The target is a plasmid replication protein RepL domain-containing protein from Candidatus Diapherotrites.

Target sequence, possibly a single domain: MSELPESSLIRKTFTIRTMDLPPNVKLTRRSMLRWFALAFGLISEKESRTTVLDVLDALFYLNLSKNSNPTVSEIQSYIKKKHSKNISEKLLHYHLNRMKETDLLIRKNQMYLFNPAPLAERDDLKASFNHYITKNISSTLTHLEEVFFELASSYKK

Starting minibinder sequence: GYEDLLEKLKDAEEEITYLRSKDPDPEDFEEVERLYNTAKRFFNRAIRENGGISMTEEDYEEFIRLIDEAFDAIWSANVRVYIKERRRRQ

Predicted starting complex, target first:
């Protein structure tokens, strides 16, 4: 694996899939969770199990509906109660860690919460998503386009 | 609990209602109805046999398997309807 000097410029690497958004997706929470997880790279096309959807459901519900910052144990209990599934701590940490890599989720004092945007309320997830995801991707795409056009220009003389 | 399982049935019904309104492939819709009715009949039997407000842990797990199969069929049929509609607009 090459250790290019430019590698130190990498801040984050995560997956986003471009996908159509059929109207039926927004009919239920479960449909939206499936679409979101696939589009945001939290689920692989090769995975046969959708446990990450249960983890996402737990995070949204406990943070927004219960206004709490759950521990791993509390997330496990929710998933067992709501979805009748016993998730191991190892698998749960795997999913939580992948979500933390997006900066949308953070861990404080062994508890998990959605990362608030600077100067925004804890439950303003639109601000959070815009700050940590949308702006970063948009800036990167702008830079990619700029460099691509400069490359093209350099070959046209 | 019981309310969480009812929510899954309600969600499936809502998605089936949407699917029906989109003129789906008859074979797709027949399969969706078969799977949903299987899950619903299992739910009703399991609840009735266990006193009307709960079911055993084994039955919870089986219901989840059945309703998830129904959801997979629903989502597959909706994707095919969407693709067909997209082609017509092109």
């Amino acid at each position: 694996m090459s250790e290019l000097p430019e590698s130190s410029l990498i801040r984050k690497t995560f997956t986003i899939r471009t996908m159509d958004l059929p109207p039926n997706v927004k009919l239920t929470r479960r449909s939206m969770l499936r679409w979101f997880a696939l589009a945001f790279g939290l689920i692989s096309e090769k995975e046969s199990r959708t446990t990450v959807l249960d983890v996402l459901d737990a995070l949204f519900y406990l943070n927004l509906s219960k206004n709490s910052n759950p521990t791993v144990s509390e997330i496990q209990s929710y998933i067992k109660k709501k979805h009748s599934k016993n998730i191991s701590e190892k698998l749960l940490h795997y999913h939580l860690n992948r979500m933390k890599e997006t900066d949308l989720l953070i861990r404080k004092n062994q508890m998990y919460l959605f990362n608030p945007a600077p100067l925004a309320e804890r439950d303003d997830l639109k601000a959070s998503f815009n700050h940590y995801i949308t702006k970063n991707i948009s800036s990167t795409l702008t830079h990619l386009e700029e460099v691509f056009f400069e490359l093209a220009s350099s070959y046209k003389k | 609990g019981y309310e969480d399982l009812l929510e899954k049935l309600k969600d499936a019904e809502e998605e089936i209602t949407y699917l029906r309104s989109k003129d789906p492939d008859p074979e797709d819709f027949e399969e969706v109805e078969r799977l949903y009715n299987t899950a619903k009949r299992f739910f009703n039997r399991a609840i009735r046999e266990n006193g009307g407000i709960s079911m055993t842990e084994e039955d919870y797990e089986e219901f989840i398997r059945l309703i998830d199969e129904a959801f997979d069929a629903i989502w597959s049929a909706n994707v095919r309807v969407y693709i067909k509609e997209r082609r017509r607009r092109q």

All structures and outcomes here are computed predictions, untested by experiment.

The first variant changes binder glutamate 7 to aspartate. Glu7, in helix 1, forms a salt bridge with target Lys82. Against the target, the mutation makes for a binder of about the same predicted strength, and the starting sequence remains the working design. The shorter Asp7 holds no steady contact, which suggests that this bridge contributes little.

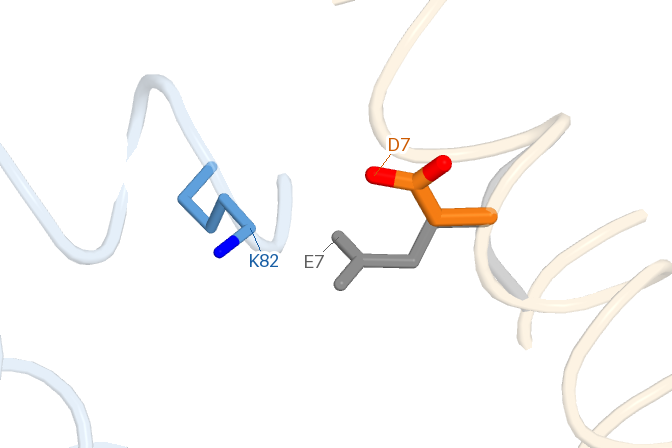
Glutamate 7 to aspartate beside target Lys82, with the old side chain in gray, the new in orange and the target in blue. Throughout, dashed lines are the polar contacts of just the one model drawn; only those that persist from model to model count as bonds in the text.

Next, glutamate 15 to phenylalanine replaces a helix 1 residue that rests against target Leu27 and Thr28 and hydrogen bonds to Thr28 and Ser31. The variant's predicted affinity sinks below that of the working design. No reliable binding arrangement emerges, perhaps because the bulky ring fits poorly beside two target hydroxyls and cannot replace the hydrogen bonds.

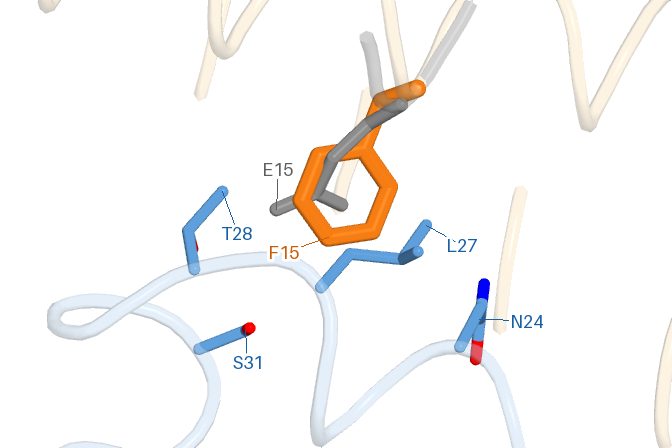
Glutamate 15 to phenylalanine, with target Asn24, Leu27, Thr28 and Ser31.

Aspartate 4 to arginine alters the beginning of helix 1, where Asp4 lies against target Lys82. The sequence containing it is predicted to bind far more loosely. Its placement on the target becomes uncertain, plausibly because a positive side chain is repelled by target Lys81 and Lys82.

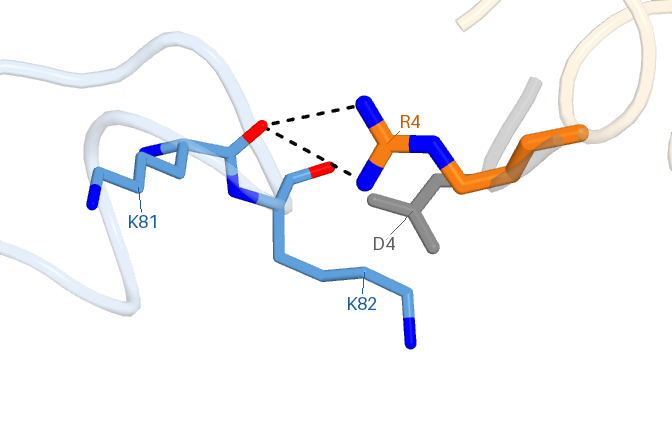
Aspartate 4 to arginine, near target Lys81 and Lys82.

Two helix 3 mutations come together, tryptophan 75 to leucine and tyrosine 82 to glutamine. Trp75 leans on target Arg30 and Arg34, while Tyr82 covers target Asp20, Pro22 and Pro23. The pair makes for a far worse predicted binder. The complex is no longer well defined. Losing broad aromatic surfaces is a likely cause, though this variant cannot separate the two effects.

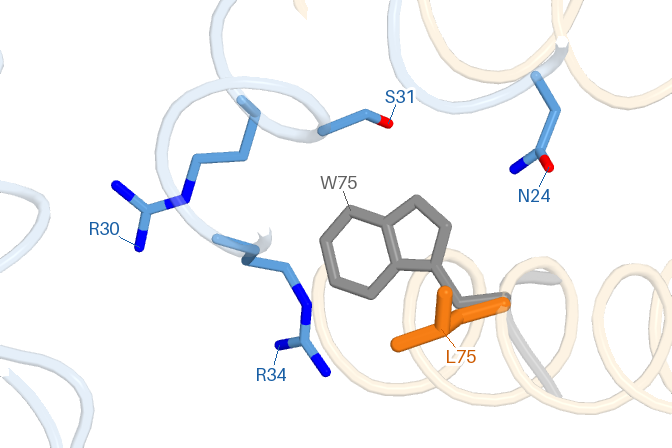
Tryptophan 75 to leucine, overlaid on the earlier design's pose, with target Arg30, Ser31 and Arg34.

Glutamate 15 to threonine returns to the residue touching target Leu27, Thr28 and Ser31. The variant's predicted affinity rises, and it becomes the working design. Thr15 touches only Leu27. Elsewhere, binder Tyr60 gains a hydrogen bond to the backbone of target Lys82, while binder Gly1, Glu7 and Asp72 lose polar links to target Lys81, Lys82 and Arg34, respectively. These contacts do not explain the gain. One possibility is that a neutral residue avoids the cost of partly burying a charge.

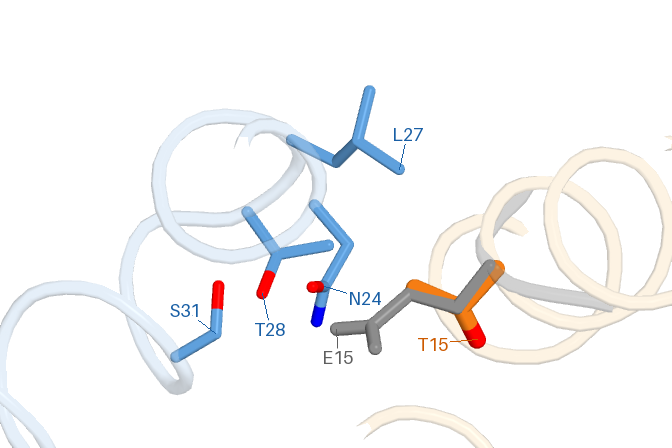
Glutamate 15 to threonine, facing target Asn24, Leu27, Thr28 and Ser31.

Tyrosine 82 to alanine removes a ring that now lies against target Asp20 and Pro22 and hydrogen bonds to Asp20. This sequence is expected to bind much more loosely than the working design. It finds no convincing position on the target, presumably because a methyl group supplies neither the ring's surface nor its hydroxyl.

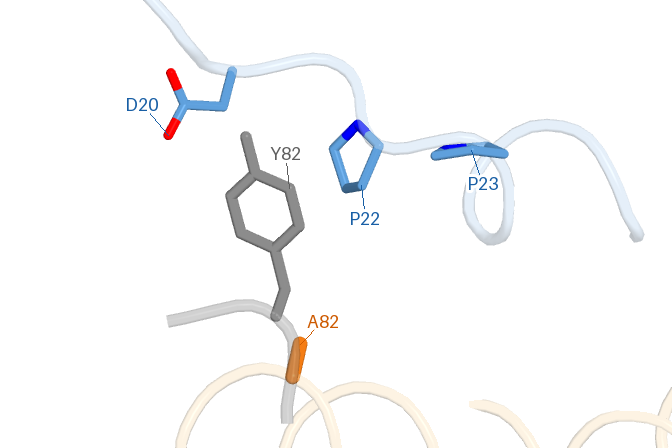
Tyrosine 82 to alanine, with target Asp20, Pro22 and Pro23.

In helix 1, aspartate 11 to glutamine changes a residue that touches target Thr28. Against the target, this makes for a far worse binder in the prediction. There is no dependable structure from which to read contacts. Greater length or the lost negative charge may matter, but the original contact does not account for so large an effect.

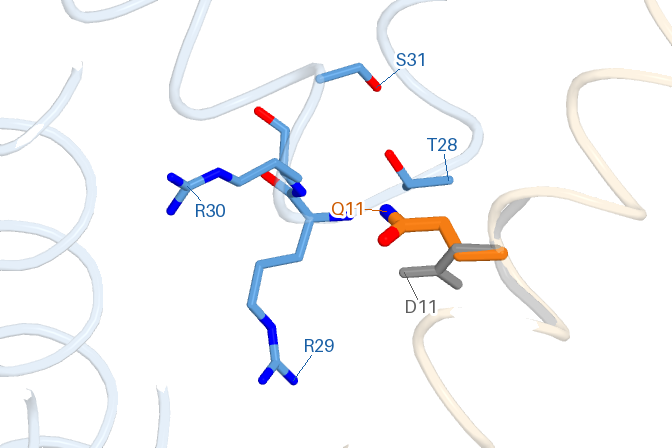
Aspartate 11 to glutamine, overlaid on the earlier design's pose, near target Thr28, Arg29, Arg30 and Ser31.

Tyrosine 18 to phenylalanine takes the hydroxyl off a helix 1 ring that sits against target Asn24 and Leu27. Computed affinity falls far below that of the working design. The binding arrangement becomes uncertain. The hydroxyl appears to matter, although Tyr18 shows no hydrogen bond to the target that would explain why.

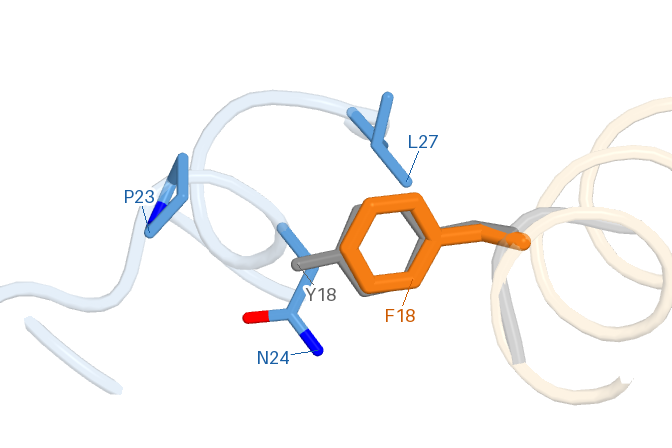
Tyrosine 18 to phenylalanine, beside target Pro23, Asn24 and Leu27.

Tyrosine 82 to glutamine is now tried alone, at the contact with target Asp20 and Pro22. The sequence containing it is modelled as binding far more loosely. No trustworthy complex results. Glutamine can donate hydrogen bonds, so polarity alone seems insufficient without the reach and flat surface of tyrosine.

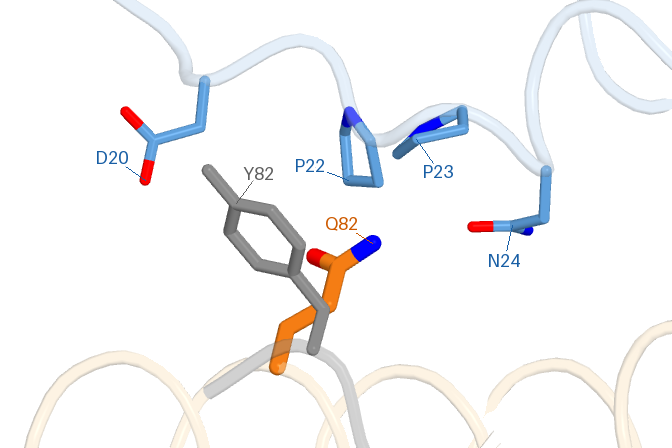
Tyrosine 82 to glutamine, overlaid on the earlier design's pose, with target Asp20, Pro22, Pro23 and Asn24.

The next variant combines threonine 15 to glutamine with tyrosine 60 to alanine. Thr15 touches target Leu27, while Tyr60, in helix 3, rests on target Ser84 and hydrogen bonds to the backbone of Lys81 and Lys82. Together the mutations make for a far better predicted binder, and both enter the working design.

Gln15 keeps the Leu27 contact and hydrogen bonds to target Thr28, Ser31 and both the backbone and side chain of Asn24. Ala60 only grazes Ser84. Binder Gly1 and Glu7 recover their links to target Lys81 and Lys82, and binder Lys8 gains a hydrogen bond to target His83. A neutral amide that both donates and accepts hydrogen bonds probably suits the polar patch around Asn24, but removing the Tyr60 ring may also help the binder settle.

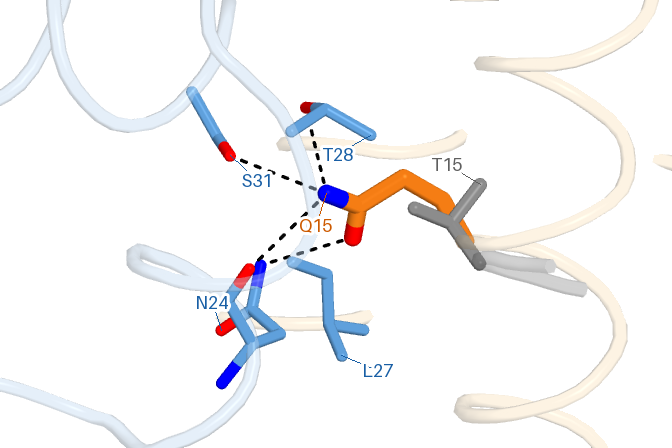
Threonine 15 to glutamine, among target Asn24, Leu27, Thr28 and Ser31.

Aspartate 11 to histidine is paired with phenylalanine 71 to glutamate. Asp11 touches target Thr28, and Phe71, in helix 3, lies against target Arg30. The variant's predicted affinity drops far below that of the working design. It cannot be placed on the target with confidence. Crowding at position 11 or the missing ring at 71 could be responsible.

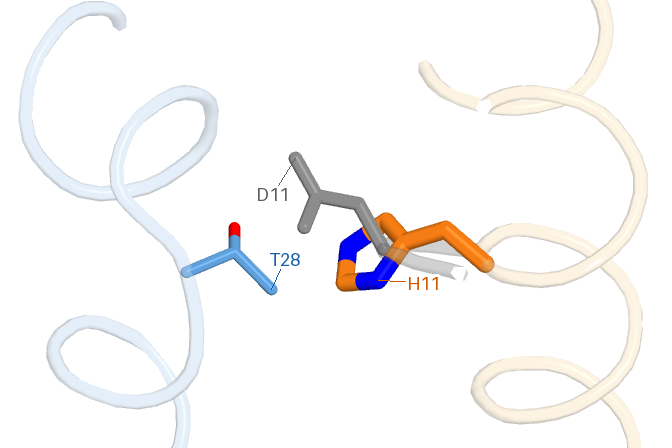
Aspartate 11 to histidine, next to target Thr28.

Glutamine 15 to glutamate comes with serine 76 to lysine. Gln15 bonds to target Asn24, Thr28 and Ser31 and touches Leu27, whereas Ser76, in helix 3, has no lasting target contact. This sequence is predicted to bind more loosely. Glu15 retains only Thr28 as a partner, and Lys76 finds none. Binder Glu14 and Tyr18 lose contact with target Leu27 and Pro23, respectively, though binder Asp72 gains a bridge to target Arg34. Losing the amide's hydrogen bond donor is the likelier cause, but it is not tested alone.

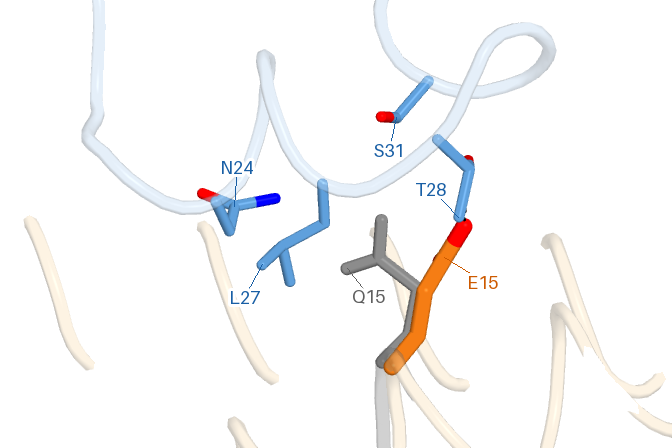
Glutamine 15 to glutamate, with target Asn24, Leu27, Thr28 and Ser31.

Glutamine 15 to arginine and asparagine 78 to methionine alter that same hydrogen bond network and a helix 3 contact with target Asn24. Against the target, they make for a much worse computed binder. No clear binding arrangement remains. Arginine may be too long for the site, or methionine may suit the polar Asn24 poorly.

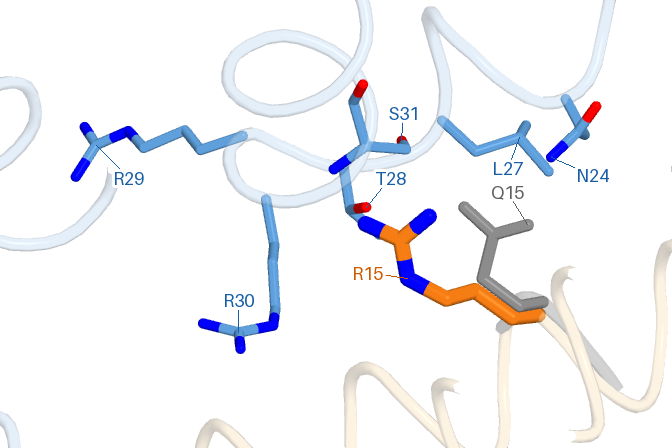
Glutamine 15 to arginine, overlaid on the earlier design's pose, with target Asn24 and Leu27 through Ser31.

Aspartate 4 to isoleucine and glutamate 57 to glutamine remove two negative charges. Asp4 touches target Lys82, and Glu57, in helix 3, forms a salt bridge with target Lys80. Predicted affinity stays about level, and the working design is unchanged. Ile4 lies along target Lys81 and Lys82, while Gln57 scarcely reaches Lys80. Binder Ile64 gains contact with target Ser84, and binder Gly1 and Lys8 lose their hydrogen bonds. Neither charge seems essential, perhaps because new nonpolar contact offsets the losses.

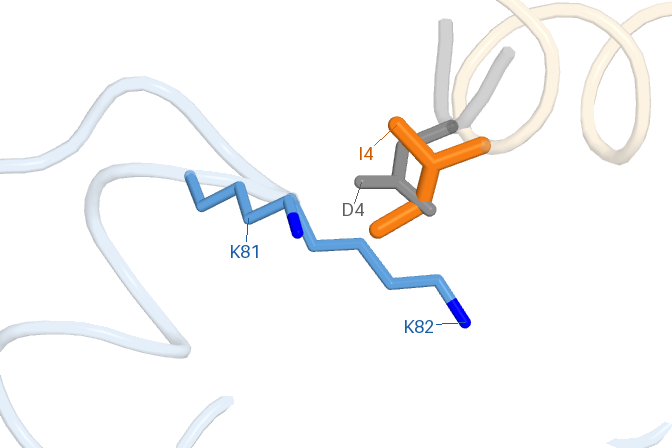
Aspartate 4 to isoleucine, beside target Lys81 and Lys82.

Glutamate 14 to isoleucine changes a helix 1 residue that touches target Leu27. The sequence containing it is predicted to bind more tightly and becomes the working design. Ile14 meets both Leu27 and Thr28, while binder Gln15 gives up its Leu27 contact but keeps its hydrogen bonds. A branched hydrocarbon is probably a better neighbor for leucine than a carboxylate is.

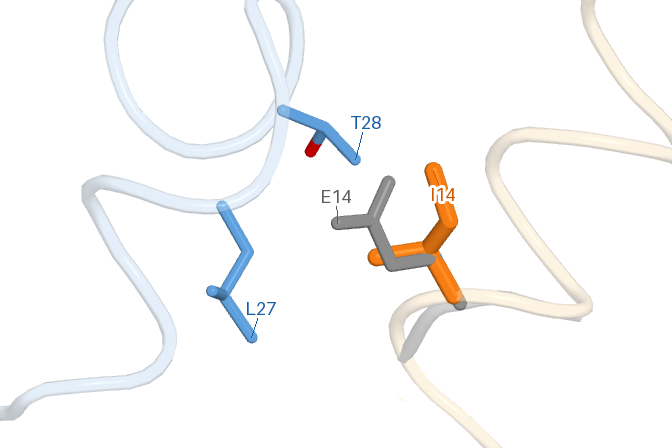
Glutamate 14 to isoleucine, with target Leu27 and Thr28.

Asparagine 78 to tyrosine enlarges the helix 3 residue beside target Asn24. This makes for a far worse predicted binder. Tyr78 reaches target Pro22 as well as Asn24, and binder Asp72 gains a bridge to target Arg34. However, binder Tyr18 leaves target Pro23, binder Glu61 loses its bridge to target Lys80, and binder Tyr82 loses its hydrogen bond to target Asp20. The larger ring may push the interface out of alignment.

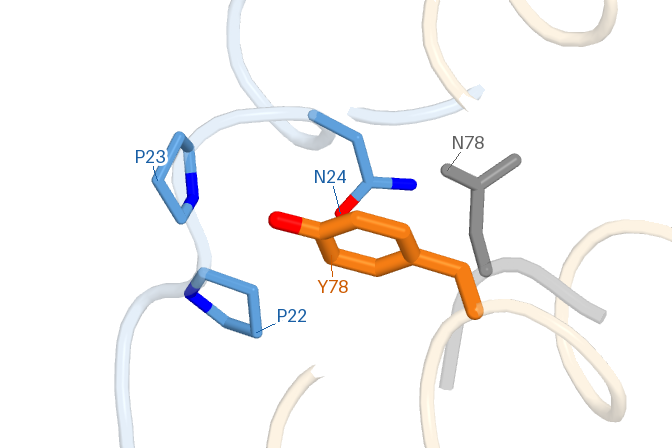
Asparagine 78 to tyrosine, near target Pro22, Pro23 and Asn24.

Aspartate 11 to proline is combined with arginine 86 to proline. Asp11 touches target Thr28, and Arg86, late in helix 3, forms a salt bridge with target Asp20. The variant's expected affinity sinks below that of the working design. Pro11 still touches Thr28, but Pro86 has no stable partner. Binder Glu61 and Ile64 lose target Lys80 and His83, respectively, while binder Tyr82 gains target Pro23. Both the lost bridges and proline's tendency to disturb helices could contribute.

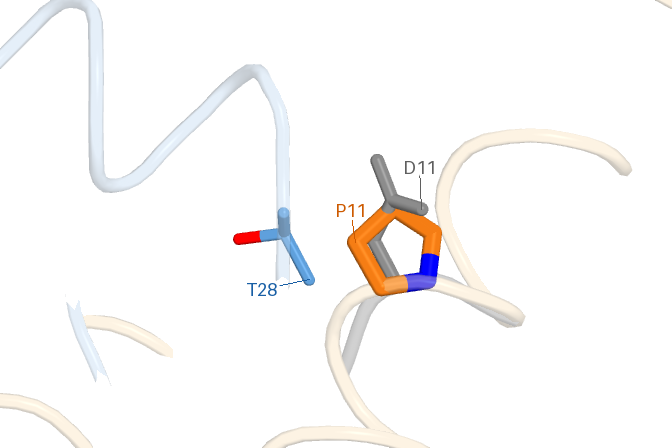
Aspartate 11 to proline, beside target Thr28.

Tyrosine 82 to leucine replaces the ring that covers target Asp20 and Pro22 and hydrogen bonds to Asp20. This sequence is predicted to bind far more loosely. Leu82 touches only Asp20, with no hydrogen bond. Binder Glu61 loses its bridge to target Lys80, while binder Asp72 gains one to target Arg34. Hydrophobicity alone apparently cannot stand in for tyrosine's ring and hydroxyl.

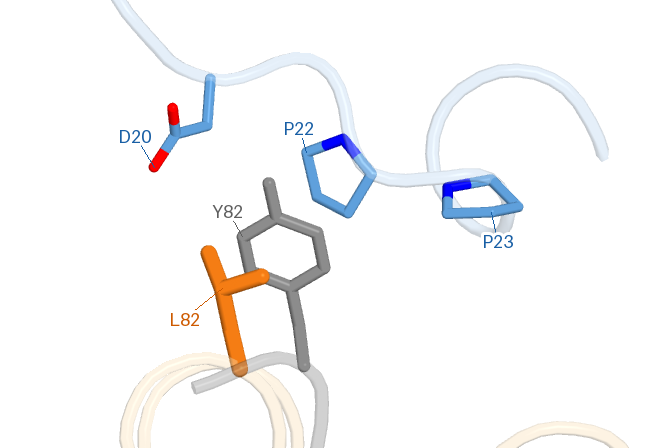
Tyrosine 82 to leucine, with target Asp20, Pro22 and Pro23.

The best design of the series carries glutamate 14 to isoleucine, glutamate 15 to glutamine and tyrosine 60 to alanine. It is predicted to bind far better than the starting sequence, with a confidently modelled interface.

Final sequence: GYEDLLEKLKDAEIQITYLRSKDPDPEDFEEVERLYNTAKRFFNRAIRENGGISMTEEDAEEFIRLIDEAFDAIWSANVRVYIKERRRRQ

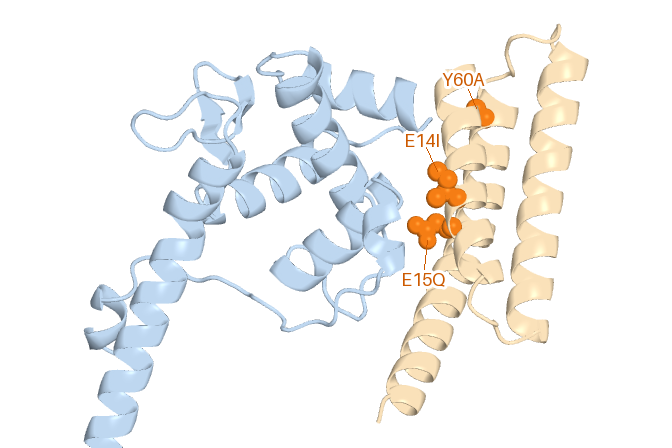
The whole final complex, with the target in pale blue, the binder in pale orange and the side chains that differ from the start as orange spheres.

The predictions favor a binder whose helix 1 matches the mixed polar and nonpolar surface of target Asn24, Leu27, Thr28 and Ser31. That means a hydrophobic isoleucine at 14, aspartate at 11, tyrosine with its hydroxyl at 18, and a neutral hydrogen bonding side chain at 15. Glutamine looks best there, although its gain comes together with alanine at 60.

In helix 3, they favor Tyr82 against target Asp20 and Pro22, and a compact Asn78 beside target Asn24. Binder Phe71, Trp75 and Arg86 also seem worth keeping, though the evidence comes only from paired mutations. The acidic residues at binder positions 4, 7 and 57, which face target lysines, tolerate some change.

The predictions disfavor arginine at 4, charged or bulky residues at 15, a large ring at 78, and every tested replacement for Tyr82. Proline within the helices is probably best avoided too. Added contact at one position appears to help only if the rest of the interface stays seated.